# A nanobody against RecO, one round at a time

The starting design is a nanobody modelled against the DNA repair protein RecO from Peptoniphilus, where it lies across a largely helical surface and a neighbouring strand.

Target sequence: MAINSDFIEGIVIYERKHGESSKILKIFTKELGNISIMAKGSCSPKSSILSLSQVFVEGLYLFRPGRNFYYIKSGRLINSNYELRNNFTNLCYASLILEIVEKSTLQSSSLNNIYRLLSKILRILCSSKDPLAKTMAFILKFMSFMGYRPILSVFDNNFFSLESGVVTKNSYTSYSIFKEDIYYLRNLLYTSLDKDFIYDEGRKKYLFFILTKYLKYNLEIGDFNSLKFL

Starting nanobody: QVQLVESGGGMVQPGGSLRLSCAASGFTFSDDSMSWVRRAPGKGPEWVSYIWSDGIDTIYADSVKGRFTISRDNAKNTLYLQMNSLKPEDTALYYCARHEGNTIYGPLYWGQGTQVTVSS

Co-folded model of the target and the binder:
């Protein structure tokens, strides 16, 4: 059976100018995962794919396979996510989220869930007043789809193990956390990204540090460039 | 080899203005997005502003929004930062930073910086 050249939903997660008028893109697609794109002529003001070739954009794309790259044949915009450009902090967290998706090895069985999560978090970050919390919620949910859902039990003394993703009573090779931290992480993991929860900023930053270590350890990812400004 | 050379810093009283420049060489300047980053005494780097490779879109930290303007001249391979209504808290070493591509998480390269001091 021949595969039909239907429109595919995608989010531009990487963009680099290439030559005088073209771009190299990475687009995370619901069906094909991360694919490499040569966006010919995409820098021209008259280009029909100009708006489709910018980082953070969600589009509906018709691709044409080539030797080393896919090419954009046509498409239309779903979400520009342009509002990310109005808030520097939100942009930095959105960039970290794209970096996580770009650097992760994604299984085909998880693509649909991860795509919907990514689409939603970018929309939320366009106007979020607490992008740190939203990014933490994204990381918890993303790790869950990657097969690393943390087990957030509560004891009298609590420690988070990076290796197992389990709260334990044992302090060896683990990070000390409070009972209240665990309730907060449960809210972020098990409640919609749309919900807001108030928590101490210092505790949020500490938990964020732990979550980034948890992510890097289990997904075997190197340093994140986006963290340099967070 | 990538070179970024900042200039235009100096001492200025609160409310004053300065214009920083960054001369770029060793890469295709028009291919890459650029930032201004600052480092106050005893503190880590703080991202001030970002500009896309074509110079059309710009982004500012909340602390400088409305006071600072980033721009670039791709024909002259030069990045600029116009700083108005300067405050003592703007005192820092200001760096020009190159991002590979139009993606903030691309590899970063820095210049040596130019000092801005805002005091009475």
């Amino acid at each position: 059976m021949a595969i039909n050249s239907d429109f595919i939903e995608g989010i531009v997660i990487y963009e680099r100018k290439h030559g005088e008028s073209s771009k190299i893109l990475k687009i995370f697609t619901k069906e094909l995962g991360n694919i490499s794109i040569m966006a010919k002529g995409s820098c021209s003001p008259k280009s029909s794919i100009l708006s489709l070739s910018q980082v953070f954009v969600e589009g509906l794309y018709l691709f044409r396979p080539g030797r080393n790259f896919y090419y954009i044949k046509s498409g239309r915009l779903i979400n520009s996510n342009y509002e990310l450009r109005n808030n520097f902090t939100n942009l930095c967290y959105a960039s970290l989220i794209l970096e996580i998706v770009e650097k992760s090895t994604l299984q085909s069985s998880s693509l649909n869930n991860i795509y919907r999560l990514l689409s939603k978090i970018l929309r939320i970050l366009c106007s979020s007043k607490d992008p740190l919390a939203k990014t933490m919620a994204f990381i918890l949910k993303f790790m869950s789809f990657m097969g690393y859902r943390p087990i957030l039990s509560v004891f009298d003394n609590n420690f988070f193990s990076l290796e197992s993703g389990v709260v334990t009573k044992n302090s060896y090779t683990s990070y000390s956390i409070f009972k209240e931290d665990i309730y907060y992480l449960r809210n972020l993991l098990y409640t919609s990204l749309d919900k807001d929860f108030i928590y101490d900023e210092g505790r949020k930053k500490y938990l964020f540090f732990i979550l980034t270590k948890y992510l890097k350890y289990n997904l075997e990812i190197g340093d994140f460039n986006s963290l340099k400004f967070l | 080899q990538v070179q970024l050379v900042e200039s235009g810093g100096g001492m200025v009283q609160p409310g004053g203005s300065l214009r920083l420049s960054c001369a770029a060489s060793g890469f295709t300047f028009s291919d890459d997005s650029m930032s201004w980053v600052r480092r106050a005494p005893g503190k880590g780097p703080e991202w001030v502003s970002y500009i896309w490779s074509d110079g059309i879109d710009t982004i500012y930290a909340d602390s400088v929004k409305g006071r600072f303007t980033i721009s670039r001249d791709n024909a002259k391979n030069t990045l600029y930062l116009q700083m108005n209504s300067l405050k003592p808290e703007d005192t820092a070493l200001y760096y020009c930073a190159r991002h590979e591509g139009n993606t903030i998480y691309g590899p970063l390269y820095w210049g040596q910086g130019t000092q801005v001091t805002v005091s009475s």

Residues are numbered sequentially along each chain, not by an antibody scheme. All structures and binding effects described here come from computation rather than experiment.

In CDR3, Ile104 rests on the target's Leu91 and Ser95, and Asn102 hydrogen-bonds to its Glu15. The binder's Tyr105 lies against RecO's Tyr14, Ser95, Leu98 and Glu99 and hydrogen-bonds to its Ile13 backbone. In CDR2, Trp52, Asp57 and Ile59 gather around the target's Arg85, while Asp31 of CDR1 touches its Lys17. The binder's Val37, Trp47, Leu108 and Trp110 surround RecO's Phe229.

Each round mutates the best design so far, called the reference, and is compared with it.

## Round 1: D31R and S53I

Together, D31R and S53I are predicted to impair binding severely. The binder's Asp31 had touched the target's Lys17, while its Ser53 had no consistent partner. Arginine beside that lysine could be repelled, but the variant cannot be placed reliably and neither mutation is tested alone. The starting design remains the reference.

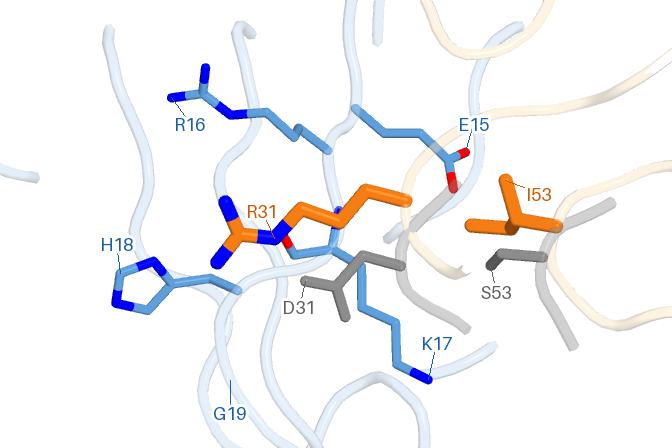
D31R and S53I beside target residues Glu15 to Gly19, with old side chains in gray, new ones in orange and the target's residues in blue. Only one of the repeated predictions is pictured each time, with dashes for its possible hydrogen bonds; the description keeps to bonds found in a majority of the models.

## Round 2: I104L

I104L is predicted to improve binding. Leucine keeps isoleucine's contacts with the target's Leu91 and Ser95 and also reaches its Phe88 and Cys92. Elsewhere, the binder's Trp52 picks up RecO's Val55. Moving the branch one carbon farther from the backbone probably lets an equally sized side chain fit this mostly nonpolar helical patch better. I104L is carried forward.

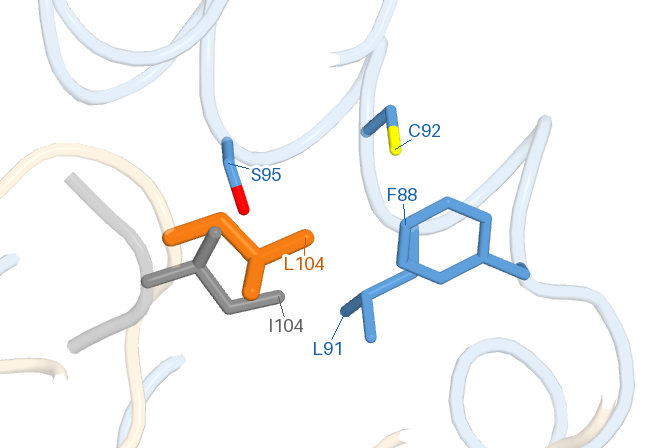
I104L with the target's Phe88, Leu91, Cys92 and Ser95.

## Round 3: D31G, D57N and L108D

The combination of D31G, D57N and L108D is predicted to be strongly deleterious, and is dropped. In the reference, the binder's Asp57 forms a salt bridge with RecO's Arg85 and a hydrogen bond with its Tyr82, and Asp31 and Leu108 touch the target's Lys17 and Phe229, respectively. Asparagine cannot keep a salt bridge, glycine has no side chain, and aspartate is poor company for a phenyl ring. Any of these could matter, and there is no trustworthy model of the variant to inspect.

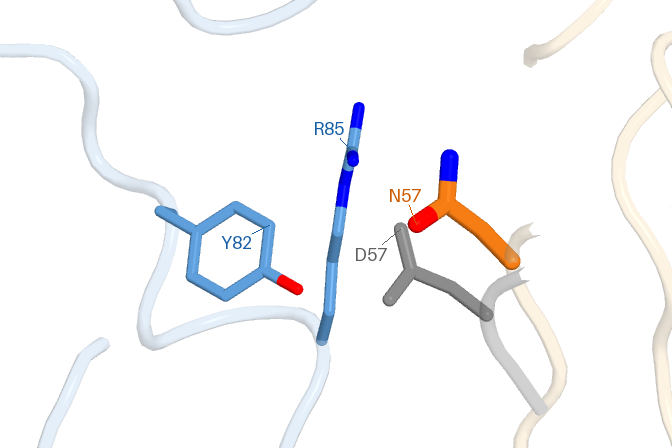
D57N with the target's Tyr82 and Arg85.

## Round 4: W52D and G106N

Pairing W52D with G106N is predicted to impair binding greatly, so the reference stands. The binder's Trp52 had covered RecO's Val55 and Arg85, and its Gly106 backbone had hydrogen-bonded to the target's Asn225. The variant has no dependable placement. Aspartate gives up the broad indole surface, and asparagine may crowd a spot suited to glycine, but the effects cannot be separated.

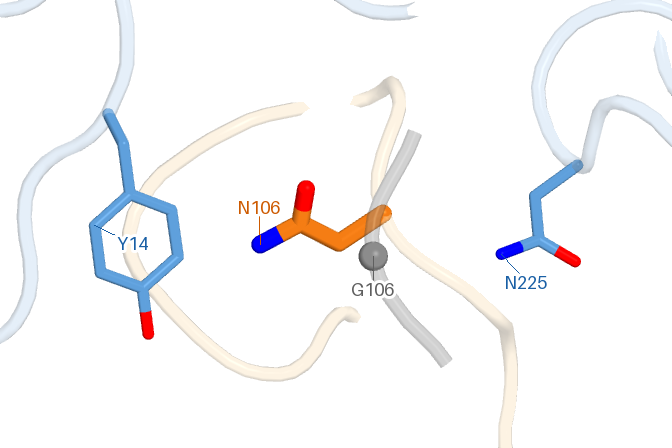
G106N, laid onto the reference's pose, with the target's Tyr14 and Asn225.

## Round 5: T103K

On its own, T103K is predicted to be highly deleterious. The binder's Thr103 sits against the target's Val55, and with lysine there the complex is no longer modelled convincingly. A long, charged side chain is probably hard to accommodate beside this small hydrophobic partner. Threonine stays.

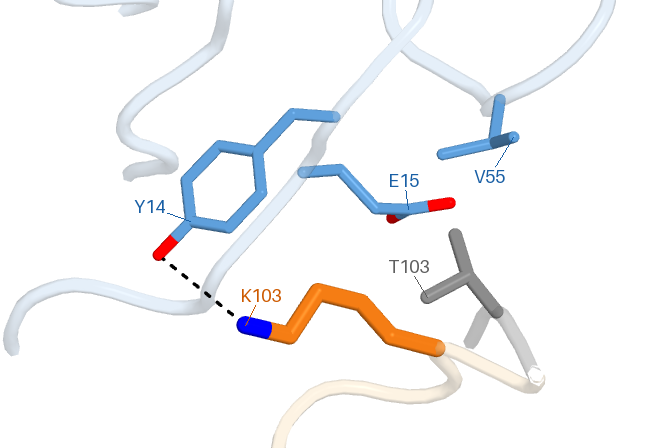
T103K with the target's Tyr14, Glu15 and Val55.

## Round 6: Y105L

Y105L is predicted to impair binding sharply and is not kept. Leucine still touches the target's Ser95, Leu98 and Glu99, and the backbone hydrogen bond to its Asn225 survives. Without a hydroxyl, though, the bond to RecO's Ile13 backbone disappears. The binder's Asp57 also loses packing against target Tyr82 and Arg85, as does its Leu104 against target Leu91. Leucine may alter how the whole nanobody seats, so the missing hydrogen bond need not be the cause.

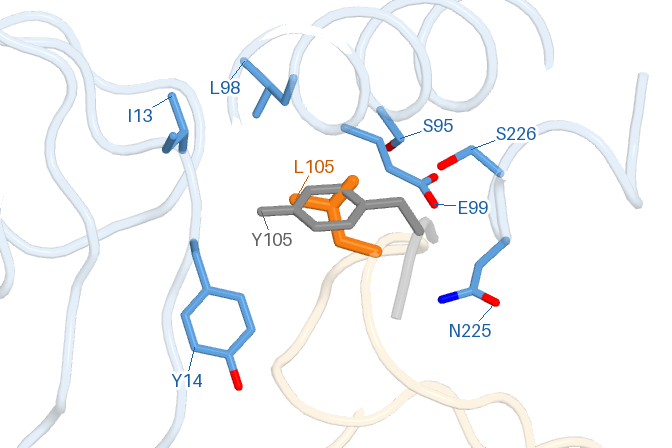
Y105L among the target's Ile13, Ser95, Leu98, Glu99 and Asn225.

## Round 7: N102D

The mutation N102D is predicted to be strongly deleterious. The binder's Asn102 hydrogen-bonds to the target's Glu15, whereas aspartate puts a negative charge next to that carboxylate. The shape hardly changes, so repulsion and the loss of an amide donor are the likely causes. Farther off, the binder's Trp52 and Asp57 lose packing against RecO's Val55 and Arg85, respectively. The reference keeps asparagine.

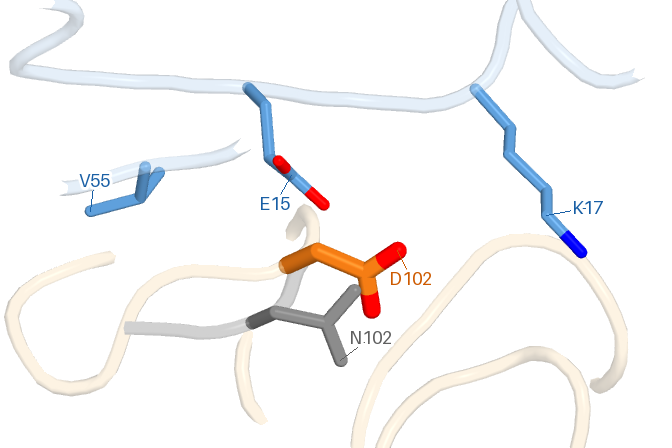
N102D with the target's Glu15, Lys17 and Val55.

## Round 8: D31L, L104A and Y105F

Introduced together, D31L, L104A and Y105F are predicted to impair binding, and none is retained. The binder's Leu31 keeps the contact with RecO's Lys17 and adds its Cys43. Ala104 still touches the target's Phe88, Leu91 and Cys92 and makes a backbone hydrogen bond to its Ser95. Phe105 lies against RecO's Ser95, Glu99 and Asn225, but loses the Leu98 contact and the hydrogen bonds to Ile13 and Asn225.

The binder's Asn102 also loses its hydrogen bond to target Glu15, while its Thr28, Ile59 and Thr103 gain contacts. The lost polar interactions may outweigh the added packing, though no single mutation can be blamed.

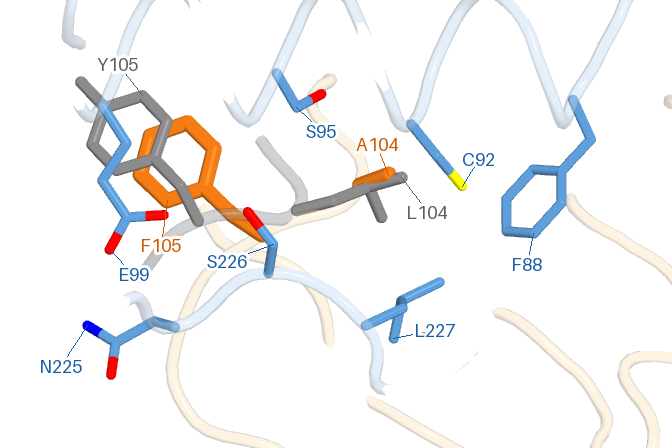
Y105F and L104A with the target's Phe88, Cys92, Ser95, Glu99 and Asn225.

## Round 9: W52E

W52E is predicted to impair binding severely. Glutamate might in principle pair with the target's Arg85, but no reliable complex emerges. Tryptophan lies against both that arginine and RecO's Val55, which suggests that the site needs a broad, largely nonpolar surface more than another negative charge. The reference is unchanged.

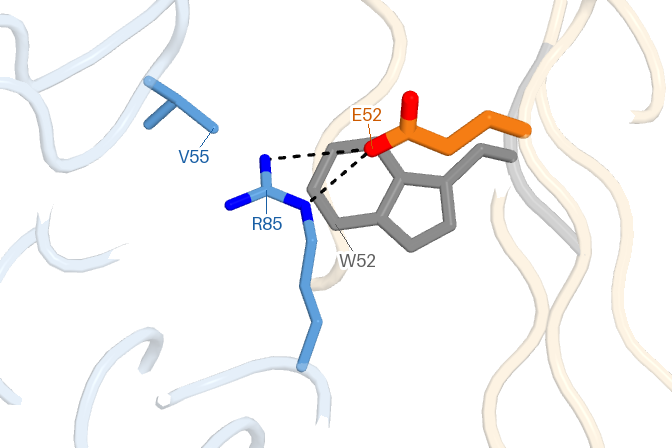
W52E with the target's Val55 and Arg85.

## Round 10: H99V, Y105T and G106W

As a set, H99V, Y105T and G106W are predicted to be highly deleterious, and are discarded. The binder's His99 had touched RecO's Phe229, its Tyr105 had linked the target's strand and helix, and its Gly106 backbone had bonded to target Asn225. Tryptophan in place of glycine could well distort the loop, but with three changes and an uncertain placement, that remains a guess.

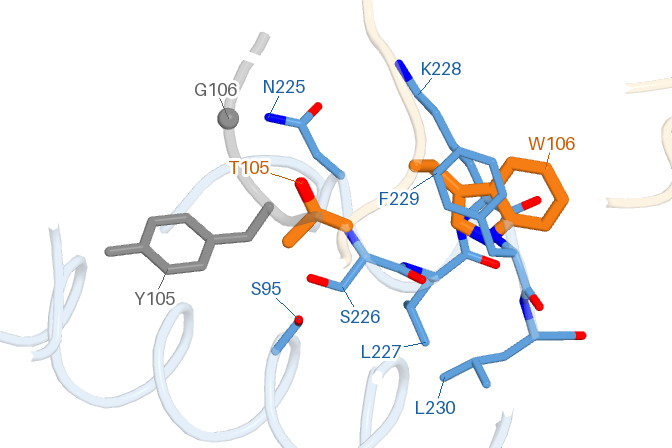
Y105T and G106W, laid onto the reference's pose, with the target's Ser95 and Asn225 to Leu230.

## Round 11: I59E and P107Y

I59E with P107Y is predicted to impair binding greatly. In the reference, the binder's Ile59 rests on the target's Arg85 and Phe88, while its Pro107 only grazes target Asn225. Glutamate would put charge against the phenylalanine, and tyrosine would add bulk while removing proline's backbone restraint. Either might explain why the variant finds no well-defined position. Neither is carried forward.

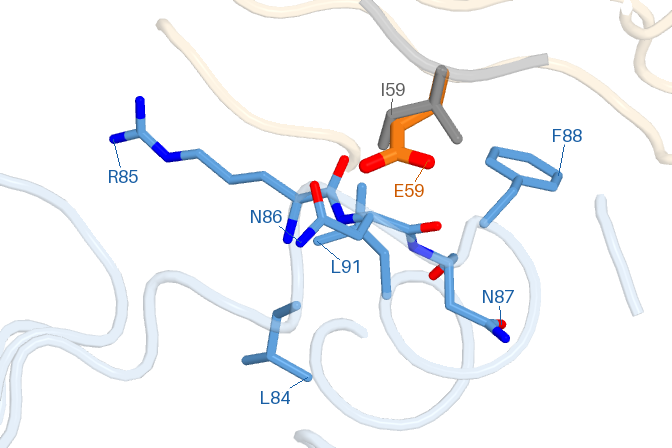
I59E, laid onto the reference's pose, with the target's Leu84 to Phe88 and Leu91.

## Round 12: E100D, N102D and L108D

Combining E100D, N102D and L108D is predicted to be strongly deleterious, and the reference holds. The binder's Glu100 and Asn102 had hydrogen-bonded to RecO's Tyr14 and Glu15, respectively, and its Leu108 had touched target Phe229. The new arrangement is too uncertain to read. N102D was already very costly alone and may suffice here, so we learn little about the other two.

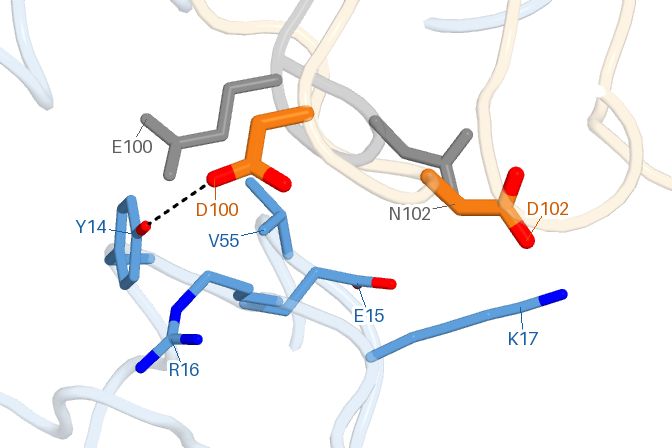
E100D and N102D with the target's Tyr14 to Lys17 and Val55.

## Round 13: T58V and Y105T

Together, T58V and Y105T are predicted to be beneficial, and both enter the reference. The binder's Thr58 had only brushed RecO's Arg85, and valine has no regular target contact. Thr105 gives up the target's Ile13 and Leu98, but still touches its Ser95 and Glu99 and keeps the backbone bond to its Asn225.

The binder's Leu104 gains backbone hydrogen bonding to RecO's Ser226 and leaves target Leu91, which the binder's Trp52 now touches. A smaller residue at 105 may let the loop settle differently, though the gain cannot be assigned to either mutation. The bond to target Ile13 is evidently dispensable in this setting.

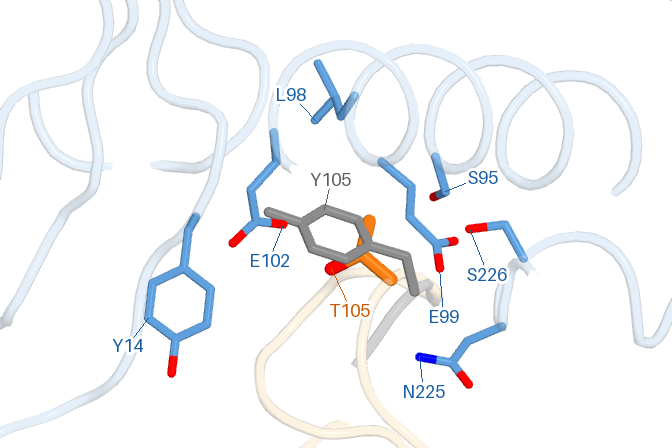
Y105T with the target's Ser95, Leu98, Glu99, Asn225 and Ser226.

## Round 14: E100D and L104Q

E100D plus L104Q is predicted to impair binding severely, and both are dropped. Shortening the binder's Glu100 removes what is now only a glancing contact with RecO's Tyr14. Gln104 keeps a backbone hydrogen bond to the target's Ser226 but loses leucine's packing against its Phe88, Cys92, Ser95 and Ser226. A polar amide on this mostly nonpolar patch seems the likelier problem, although it is not tested alone.

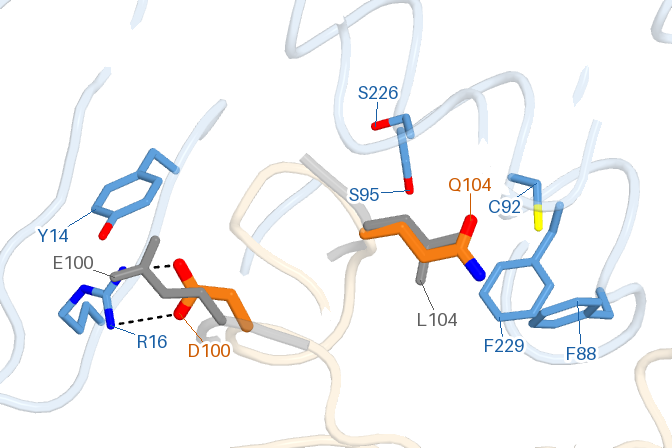
L104Q and E100D with the target's Tyr14, Arg16, Phe88, Cys92, Ser95 and Ser226.

## Round 15: P107L

By itself, P107L is predicted to be deleterious, so the reference keeps proline. Both side chains only skim the target's Asn225, and the local contacts explain little. The binder's Leu104 regains RecO's Leu91 but loses its backbone hydrogen bond to target Ser95 and its backbone-to-backbone bond with target Ser226. Proline may help hold this version of the loop in shape.

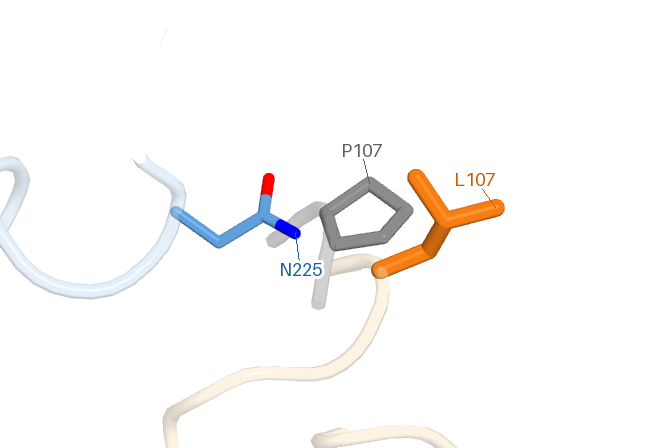
P107L with the target's Asn225.

## Round 16: D31N, T105Y and P107L

The combination of D31N, T105Y and P107L is predicted to improve binding, and becomes the reference. The binder's Asn31 touches RecO's Lys17, as aspartate did. Tyr105 again hydrogen-bonds to the target's Ile13 backbone, lies against its Ile13, Leu98, Glu99 and Glu102, and makes backbone bonds to its Ser95 and Asn225. Leu107 now rests on RecO's Asn225 and Phe229, with a backbone hydrogen bond to the former.

Elsewhere, the binder's Pro45, Trp47 and Ile59 gain packing, while its Tyr50, Thr103 and Leu104 lose some. Since P107L was unfavorable beside Thr105, its effect may depend on the neighbouring tyrosine, but the three contributions are not separated.

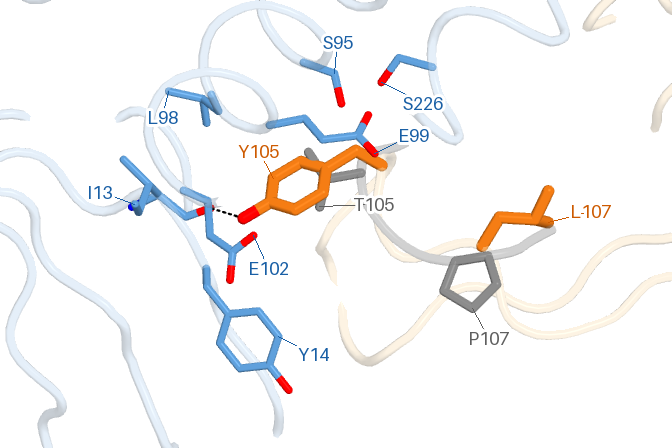
T105Y and P107L with the target's Ile13, Ser95, Leu98, Glu99 and Glu102.

## The resulting design and what RecO wants

The design from round 16 is the best overall and is predicted to bind far better than the start, with a confidently modelled interface. Its net mutations are D31N, T58V, I104L and P107L.

Final nanobody: QVQLVESGGGMVQPGGSLRLSCAASGFTFSNDSMSWVRRAPGKGPEWVSYIWSDGIDVIYADSVKGRFTISRDNAKNTLYLQMNSLKPEDTALYYCARHEGNTLYGLLYWGQGTQVTVSS

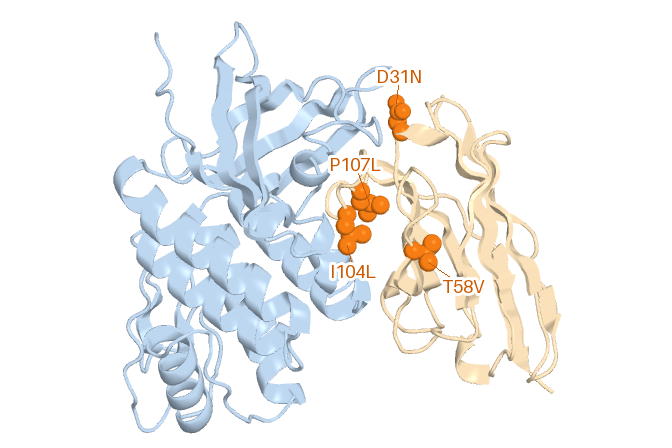
The whole final complex, with the target in pale blue, the binder in pale orange and the side chains that differ from the start as orange spheres.

The predictions favor a CDR3 that is hydrophobic toward the helices and polar toward the strand. Leucine is the preferred residue tried at binder position 104, against the target's Leu91, Cys92 and Ser95. At 105, tyrosine links strand and helix and accompanies Leu107 in the best design; threonine can serve in another context, whereas leucine fares poorly. Along the strand, the models favor a neutral hydrogen-bond donor at binder position 102, facing RecO's Glu15, and threonine over lysine at 103. The binder's Glu100 pairs with the target's Tyr14 and Arg16.

Around RecO's Arg85 and Phe88, the favored CDR2 offers a large aromatic residue at 52, an acid at 57 and an aliphatic side chain at 59, though only position 52 is tested alone. The binder's Val37, Pro45, Trp47, Leu107 and Trp110 give target Phe229 a nonpolar surround.

The predictions argue most directly against negative charge at binder positions 52 and 102 and lysine at 103. Less directly, they disfavor polar replacements at 59, 104 and 108 and larger side chains at 106. They also favor judging neighbouring CDR3 mutations together, since the same substitution can appear in both a better and a worse design.